# Side-chain swaps in a nanobody against a DUF7455 protein

The target, a DUF7455 domain-containing protein from the Terrabacteria group: MSMTTTHSPSETATAPELSSLDRCDSCGAQAYVRVRLQSGELFFCGHHASEVKLALAETAMEWLDETDRLIADESI

The starting nanobody: QVQLVETGGGLVQAGGSLRLSCATSGFLDDSLRLGWYRQAPGKERELVASIFLRDLAMYADSVKGRFTISRDNAKNTISLEMNSLKPDDTAVYYCNIASLRNRRDENWGQGTQVTVSS

Modelled complex:
């Protein structure tokens, strides 16, 4: 059981914001991350989100990460 | 609304190279996702390479190290340099521009045929 949103503490929805209709902008697989930029939005699967995170760090205004829906895991 | 015209396709022997070019009628800027897709007969259209922002490029695993996407904002041109071509690269290649602000606002070119013979 996990809350997958990291974007706002006032969010009360337990339903995910992303669905199987949201596709990774790098490979076309199901997206679990949405990045809001001043120029618009990008969507990524977990793999490609991790690849672009440093490149987008200074430009991302919001970073919605729902990858907890894939698997709960402890950090190292 | 925005017109895209692909050029540079053709017949090439395996191991050869081609450079595709996509001329656009609109300005290229950081609000756009620029991409090249391909579709082989009987297969679904697949993303080959994309470029976001000014210079963030991503590639399908099948073309990494062989293909390079680039853009020239002054010329309103998107390019795909294709090296070490294989018969499996045979497809119609499409240029695509999509708005990051409105995902439904996207444009496709007509496609250019690339055929790689053994």
């Amino acid at each position: 059981m996990s809350m997958t949103t990291t974007h706002s503490p006032s969010e009360t929805a337990t339903a995910p914001e992303l669905s199987s209709l949201d596709r990774c902008d790098s490979c076309g697989a199901q997206a679990y991350v949405r990045v809001r930029l001043q120029s618009g939005e990008l969507f990524f699967c977990g793999h490609h989100a991790s690849e672009v995170k440093l490149a987008l760090a200074e430009t991302a205004m919001e970073w919605l990460d729902e990858t907890d829906r894939l698997i709960a895991d402890e950090s190292i | 609304q925005v017109q895209l015209v692909e050029t540079g396709g053709g017949l090439v022997q395996a191991g050869g190279s081609l450079r595709l070019s996509c001329a656009t009628s609109g300005f290229l800027d950081d609000s756009l996702r620029l991409g090249w897709y391909r579709q082989a007969p009987g297969k679904e259209r697949e993303l080959v390479a994309s470029i976001f922002l000014r210079d963030l490029a991503m590639y399908a695993d099948s073309v990494k190290g062989r293909f390079t996407i680039s853009r020239d904002n002054a010329k309103n041109t998107i390019s795909l340099e294709m090296n070490s071509l294989k018969p499996d690269d045979t497809a119609v290649y499409y240029c695509n521009i999509a708005s990051l602000r409105n995902r439904r606002d996207e444009n496709w070119g007509q496609g250019t045929q690339v055929t790689v013979s053994s």

The site combined two target loops (R23–G28 and Q38–G40), strand residues L37 and E41–F44, and a helical surface including H48, V52 and L56. Initially, the nanobody's CDR1 and CDR3 reached both loops, while CDR2 ran from target D25 to the helices. Numbering is sequential along each chain and follows no antibody scheme.

None of these nanobodies was made or assayed, so every structure and binding effect is a prediction. Each trial altered the parent sequence, meaning the best design up to that point.

## Trial 1: R33→H and M58→F

The predicted affinity conferred by R33→H in CDR1 and M58→F in CDR2 exceeded that of the starting sequence. H33 kept a hydrogen bond to the backbone of target D25 but gave up arginine's salt bridge. F58 laid a rigid ring against target S26, H48 and V52, where methionine had been.

Nearby, nanobody L47 and L53 gained contact with target C27 and L42, respectively, while nanobody D30 lost its hydrogen bond to target S39 and the two chains' L56 residues parted. Both swaps were kept, though their contributions could not be separated.

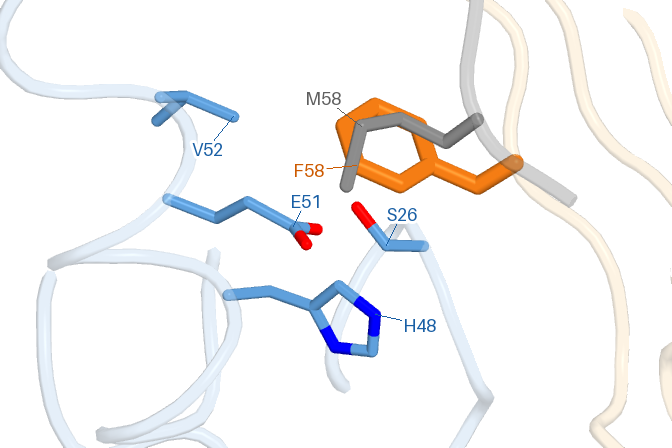
M58→F beside target S26, H48, E51 and V52, with the old side chain gray, the new one orange and target residues blue. Dashes in these pictures mark polar contacts in a single prediction; the text counts only contacts that most of the models share.

## Trial 2: R103→Y

R103→Y in CDR3 was evaluated for its effect on binding, and the computed call was strongly unfavorable. R103 had formed a salt bridge with target D25, hydrogen-bonded to the E41 backbone and rested against F43. The variant could not be placed reliably, plausibly because tyrosine has no positive charge to offer the aspartate.

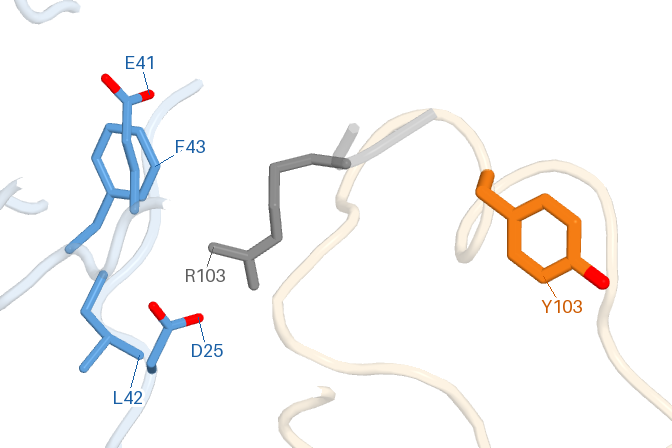
R103→Y overlaid on the parent's pose, near target D25, E41, L42 and F43.

## Trial 3: L56→M

The L56→M variant, altered in CDR2, was predicted to gain affinity. Both side chains touched target V52, so the contacts did not explain the gain, although flexible methionine may have fitted that hydrophobic surface more easily. M56 joined the parent sequence.

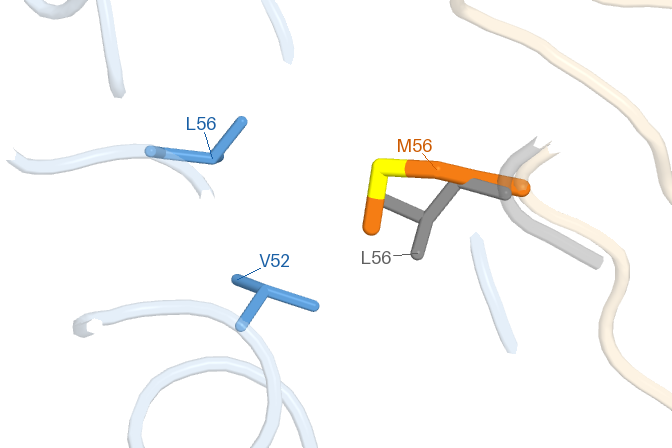
L56→M beside target V52 and L56.

## Trial 4: H33→N and L100→F

With H33→N and L100→F, modelled affinity trailed far behind the parent's. H33 had engaged target D25, while CDR3's L100 had lain against target G40 and L42, sharing a backbone hydrogen bond with E41. No dependable pose emerged, and either swap could have been responsible.

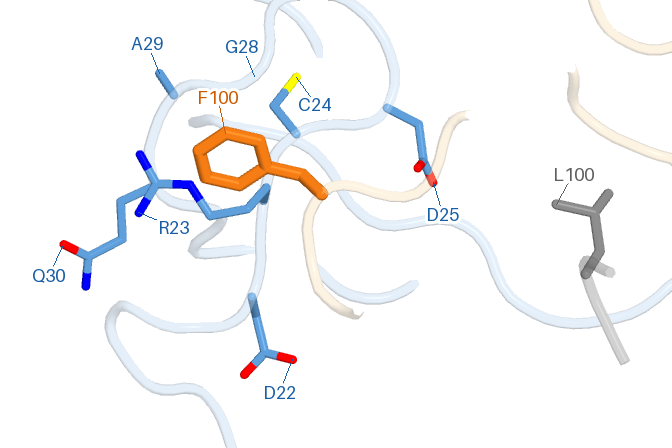
L100→F overlaid on the parent's pose, near target residues including R23, C24, D25 and G28.

## Trial 5: A98→L

For A98→L in CDR3, the binding prediction was strongly unfavorable. Alanine had made no consistent contact with the target, yet the variant's placement became uncertain. The contacts offered no explanation, and the parent sequence stood.

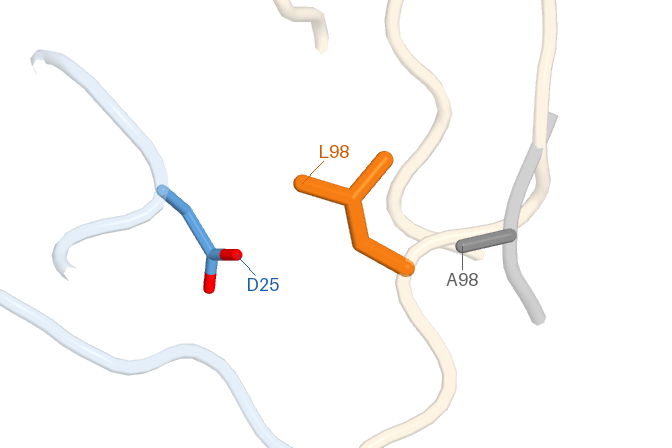
A98→L near target D25.

## Trial 6: S50→N and A98→L

The variant combining S50→N in CDR2 with A98→L was expected to lose much of its affinity. S50 had hydrogen-bonded to the backbone of target D25, but no trustworthy pose showed whether asparagine did likewise. Since A98→L alone had done similar damage, this said little about N50.

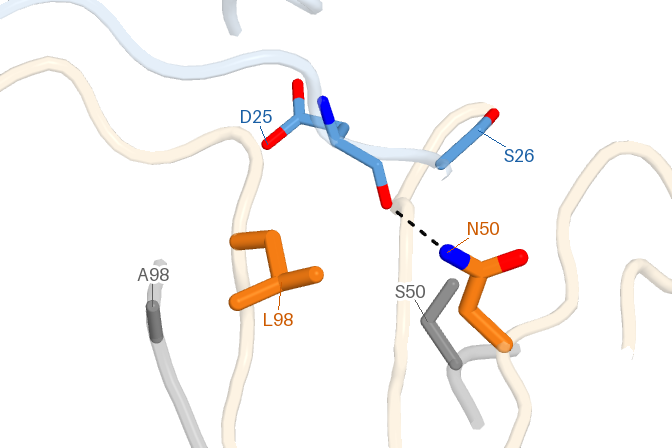
S50→N and A98→L near target D25 and S26.

## Trial 7: F58→T and R101→N

The affinity computed for F58→T with R101→N fell far below the parent's. F58 had covered target S26, H48 and V52, and CDR3's R101 had leaned on target S39. The variant had no convincing pose, perhaps because two shorter side chains left too little surface buried.

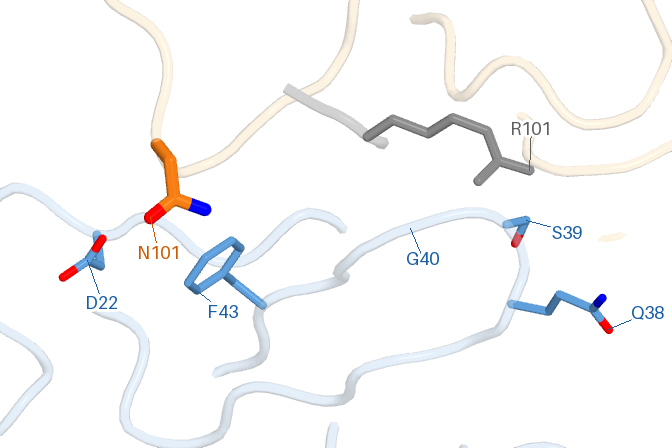
R101→N overlaid on the parent's pose, near target Q38, S39, G40 and F43.

## Trial 8: R101→S and R103→A

R101→S and R103→A were evaluated together, and the predicted effect on binding was highly unfavorable. Two long, positive side chains that had reached target S39, D25, E41 and F43 were cut short, and the binding pose became unclear. Given trial 2, losing R103 may have been enough.

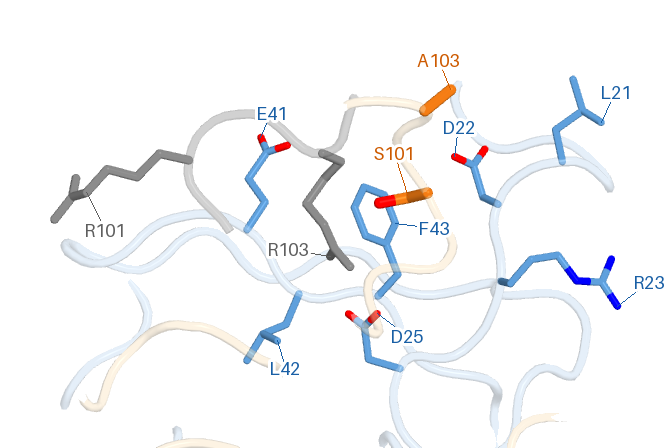
R101→S and R103→A overlaid on the parent's pose, near target D25, E41, L42 and F43.

## Trial 9: S31→D and R101→F

The variant carrying S31→D in CDR1 and R101→F was predicted to lose affinity. D31 pressed against target S39, which serine had only grazed, and F101 preserved arginine's contact there. The cost may have been electrostatic, since both swaps made the nanobody more negative against an acidic target.

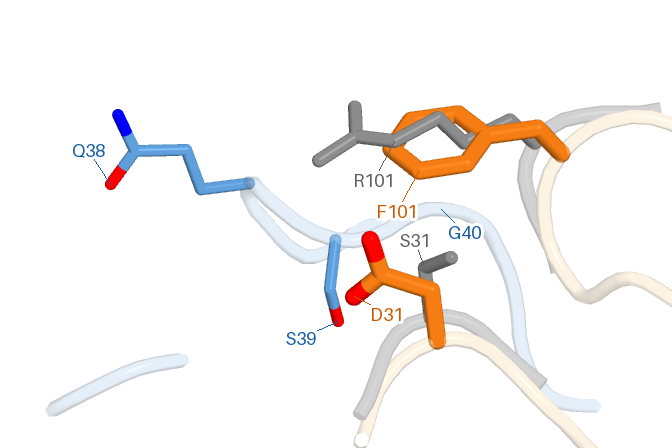
R101→F and S31→D beside target Q38, S39 and G40.

## Trial 10: S50→N

The modelled affinity conferred by S50→N alone roughly equaled the parent's. Asparagine kept the hydrogen bond to the target D25 backbone and added one to that of S26, while nanobody S31 settled against target S39. Polar groups must shed water to pair, which may explain why the extra bond brought no clear benefit. S50 stayed.

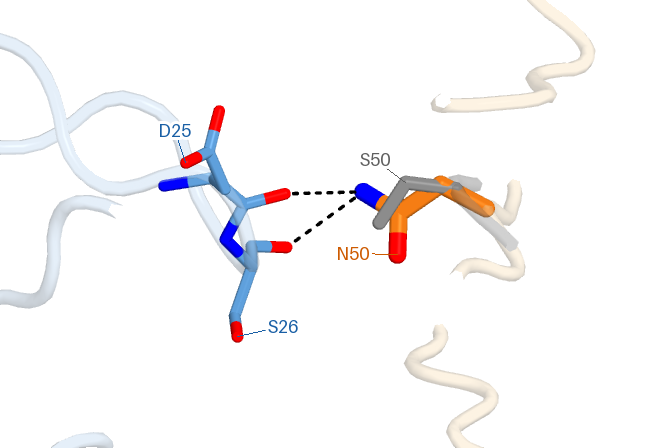
S50→N beside target D25 and S26.

## Trial 11: D30→Y and H33→R

For D30→Y with H33→R, both in CDR1, the computed call on binding was favorable. The returning arginine retained histidine's contacts with target D25 and restored the salt bridge. Y30, like aspartate, only brushed target S39. Both swaps made the nanobody less negative, which may have helped, and both were carried forward.

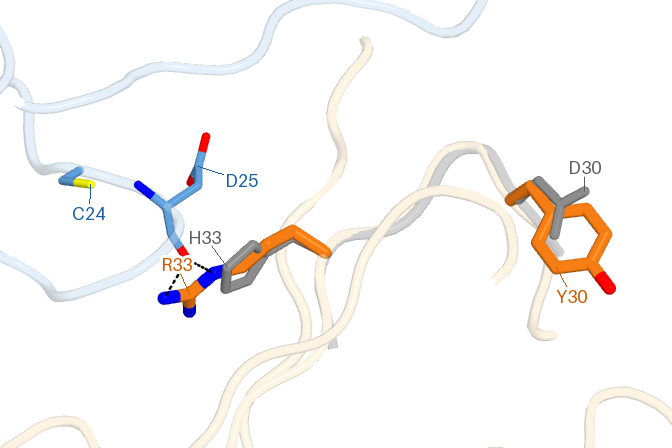
H33→R and D30→Y, shown with target C24 and D25.

## Trial 12: F52→I

The F52→I variant, altered in CDR2, was expected to lose affinity heavily. F52 had spanned target D25, L42 and F44, whereas isoleucine reached only L42.

Nanobody M56 and F58 picked up target L56 and F44, respectively. However, F58 left target H48, L53 left target L42, and R101 lost a hydrogen bond to the target Q38 backbone. The broad ring apparently supported its neighbors in a way that a branched side chain could not.

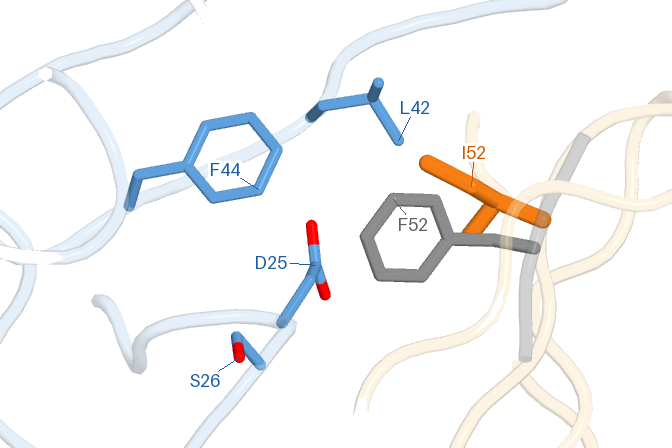
F52→I beside target D25, S26, L42 and F44.

## Trial 13: A98→L

The predicted affinity conferred by A98→L, now on a parent with Y30 and R33, exceeded that parent's. Leucine made only glancing contact with target D25, and nanobody R33 lost its salt bridge, so the contacts did not account for the gain. The contrast with trial 5 suggested that this swap depended on the surrounding CDR1 residues. L98 was adopted.

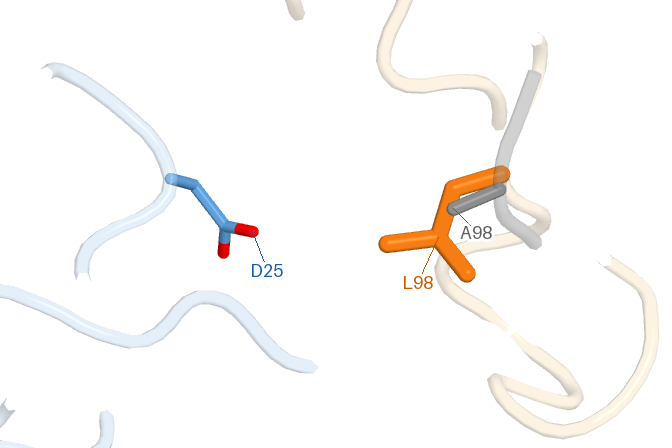
A98→L near target D25.

## Trial 14: L98→R and R101→A

L98→R and R101→A were assessed as a pair, and the binding prediction was unfavorable. R98 made a new salt bridge with target D25. However, A101 merely skimmed target S39 and G40, without arginine's hydrogen bond to the Q38 backbone, and nanobody R103 lost its bond to target E41. The new charge pair seemingly could not offset this looser grip.

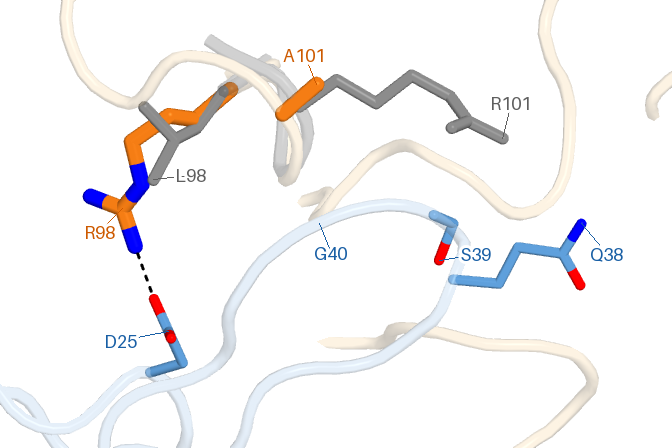
R101→A and L98→R near target D25, Q38, S39 and G40.

## Trial 15: S31→N and F58→M

The variant with S31→N and F58→M was predicted to lose a great deal of affinity. N31 sat more firmly against target S39, and M58 added target E51 to phenylalanine's partners. Nanobody R33 regained its salt bridge, while L47 and M56 reached target S26 and A55, respectively.

Yet in CDR2, S50 lost a hydrogen bond to the target S26 backbone, F52 left target D25, and L53 left target L42. That last contact had appeared along with F58 in trial 1, hinting that the ring helped seat CDR2, though neither trial isolated it.

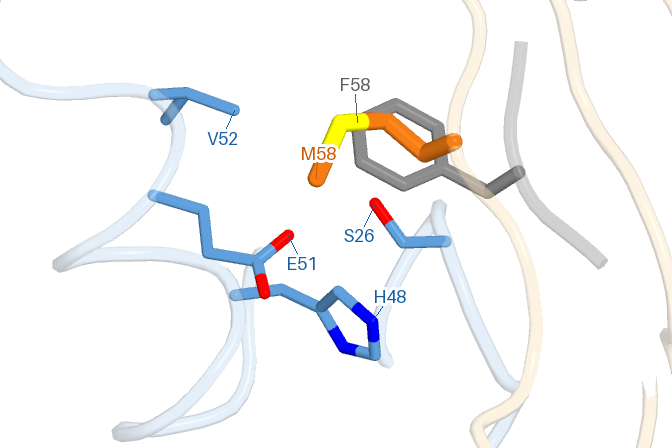
F58→M beside target S26, H48, E51 and V52.

## Trial 16: L100→F

The computed affinity conferred by L100→F alone trailed the parent's by a wide margin. Leucine had fitted against target G40 and L42, its backbone paired with E41. As in trial 4, no reliable pose was found, suggesting that the bulkier ring obstructed this close approach.

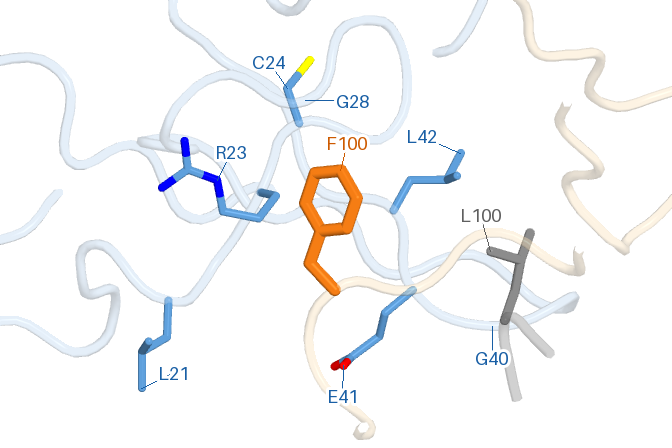
L100→F overlaid on the parent's pose, near target C24, G40, E41 and L42.

## Trial 17: Y30→S

For Y30→S, the modelled effect on binding was strongly unfavorable. Tyrosine's faint contact with target S39 disappeared, the pose shifted, and nanobody S50 lost its hydrogen bond to the target S26 backbone. So light a contact hardly explained the loss, and Y30 may instead have helped shape CDR1. The parent sequence was retained.

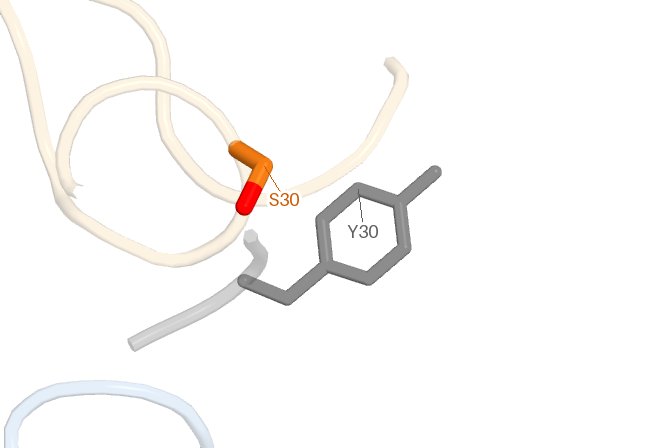
Y30→S, with the parent overlaid on the variant's pose and no target residue close enough to draw.

## What this target wants from a binder

The best design, from trial 13, carried D30→Y, L56→M, M58→F and A98→L. It had a confidently modelled interface and was predicted to bind far better than the starting nanobody.

Its sequence: QVQLVETGGGLVQAGGSLRLSCATSGFLDYSLRLGWYRQAPGKERELVASIFLRDMAFYADSVKGRFTISRDNAKNTISLEMNSLKPDDTAVYYCNILSLRNRRDENWGQGTQVTVSS

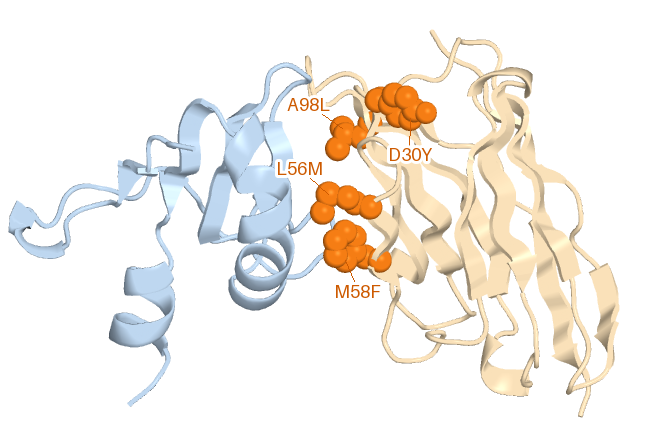
The final complex, with the target pale blue, the nanobody pale orange and side chains differing from the start as orange spheres.

Around target D25, the predictions favored a salt bridge from nanobody R103 and hydrogen bonds to the target backbone from positions 33 and 50. Arginine or histidine served at 33, and serine or asparagine at 50.

Across the target's strands and helices, they favored hydrophobic CDR2 side chains: F52 on L42 and F44, L53 on L37 and L42, M56 on V52, and F58 on H48 and V52. In CDR3, they favored leucine at 100, close against target G40–L42, and a long arginine at 101 reaching target Q38 and S39. Y30 and L98 mattered despite scant contact, with L98 helping only alongside Y30 and R33.

The predictions argued against replacing R103, putting phenylalanine at 100, or giving up the aromatic rings at 30, 52 and, less certainly, 58. They also cautioned against chasing an extra hydrogen bond or salt bridge, especially when existing contacts loosened in exchange.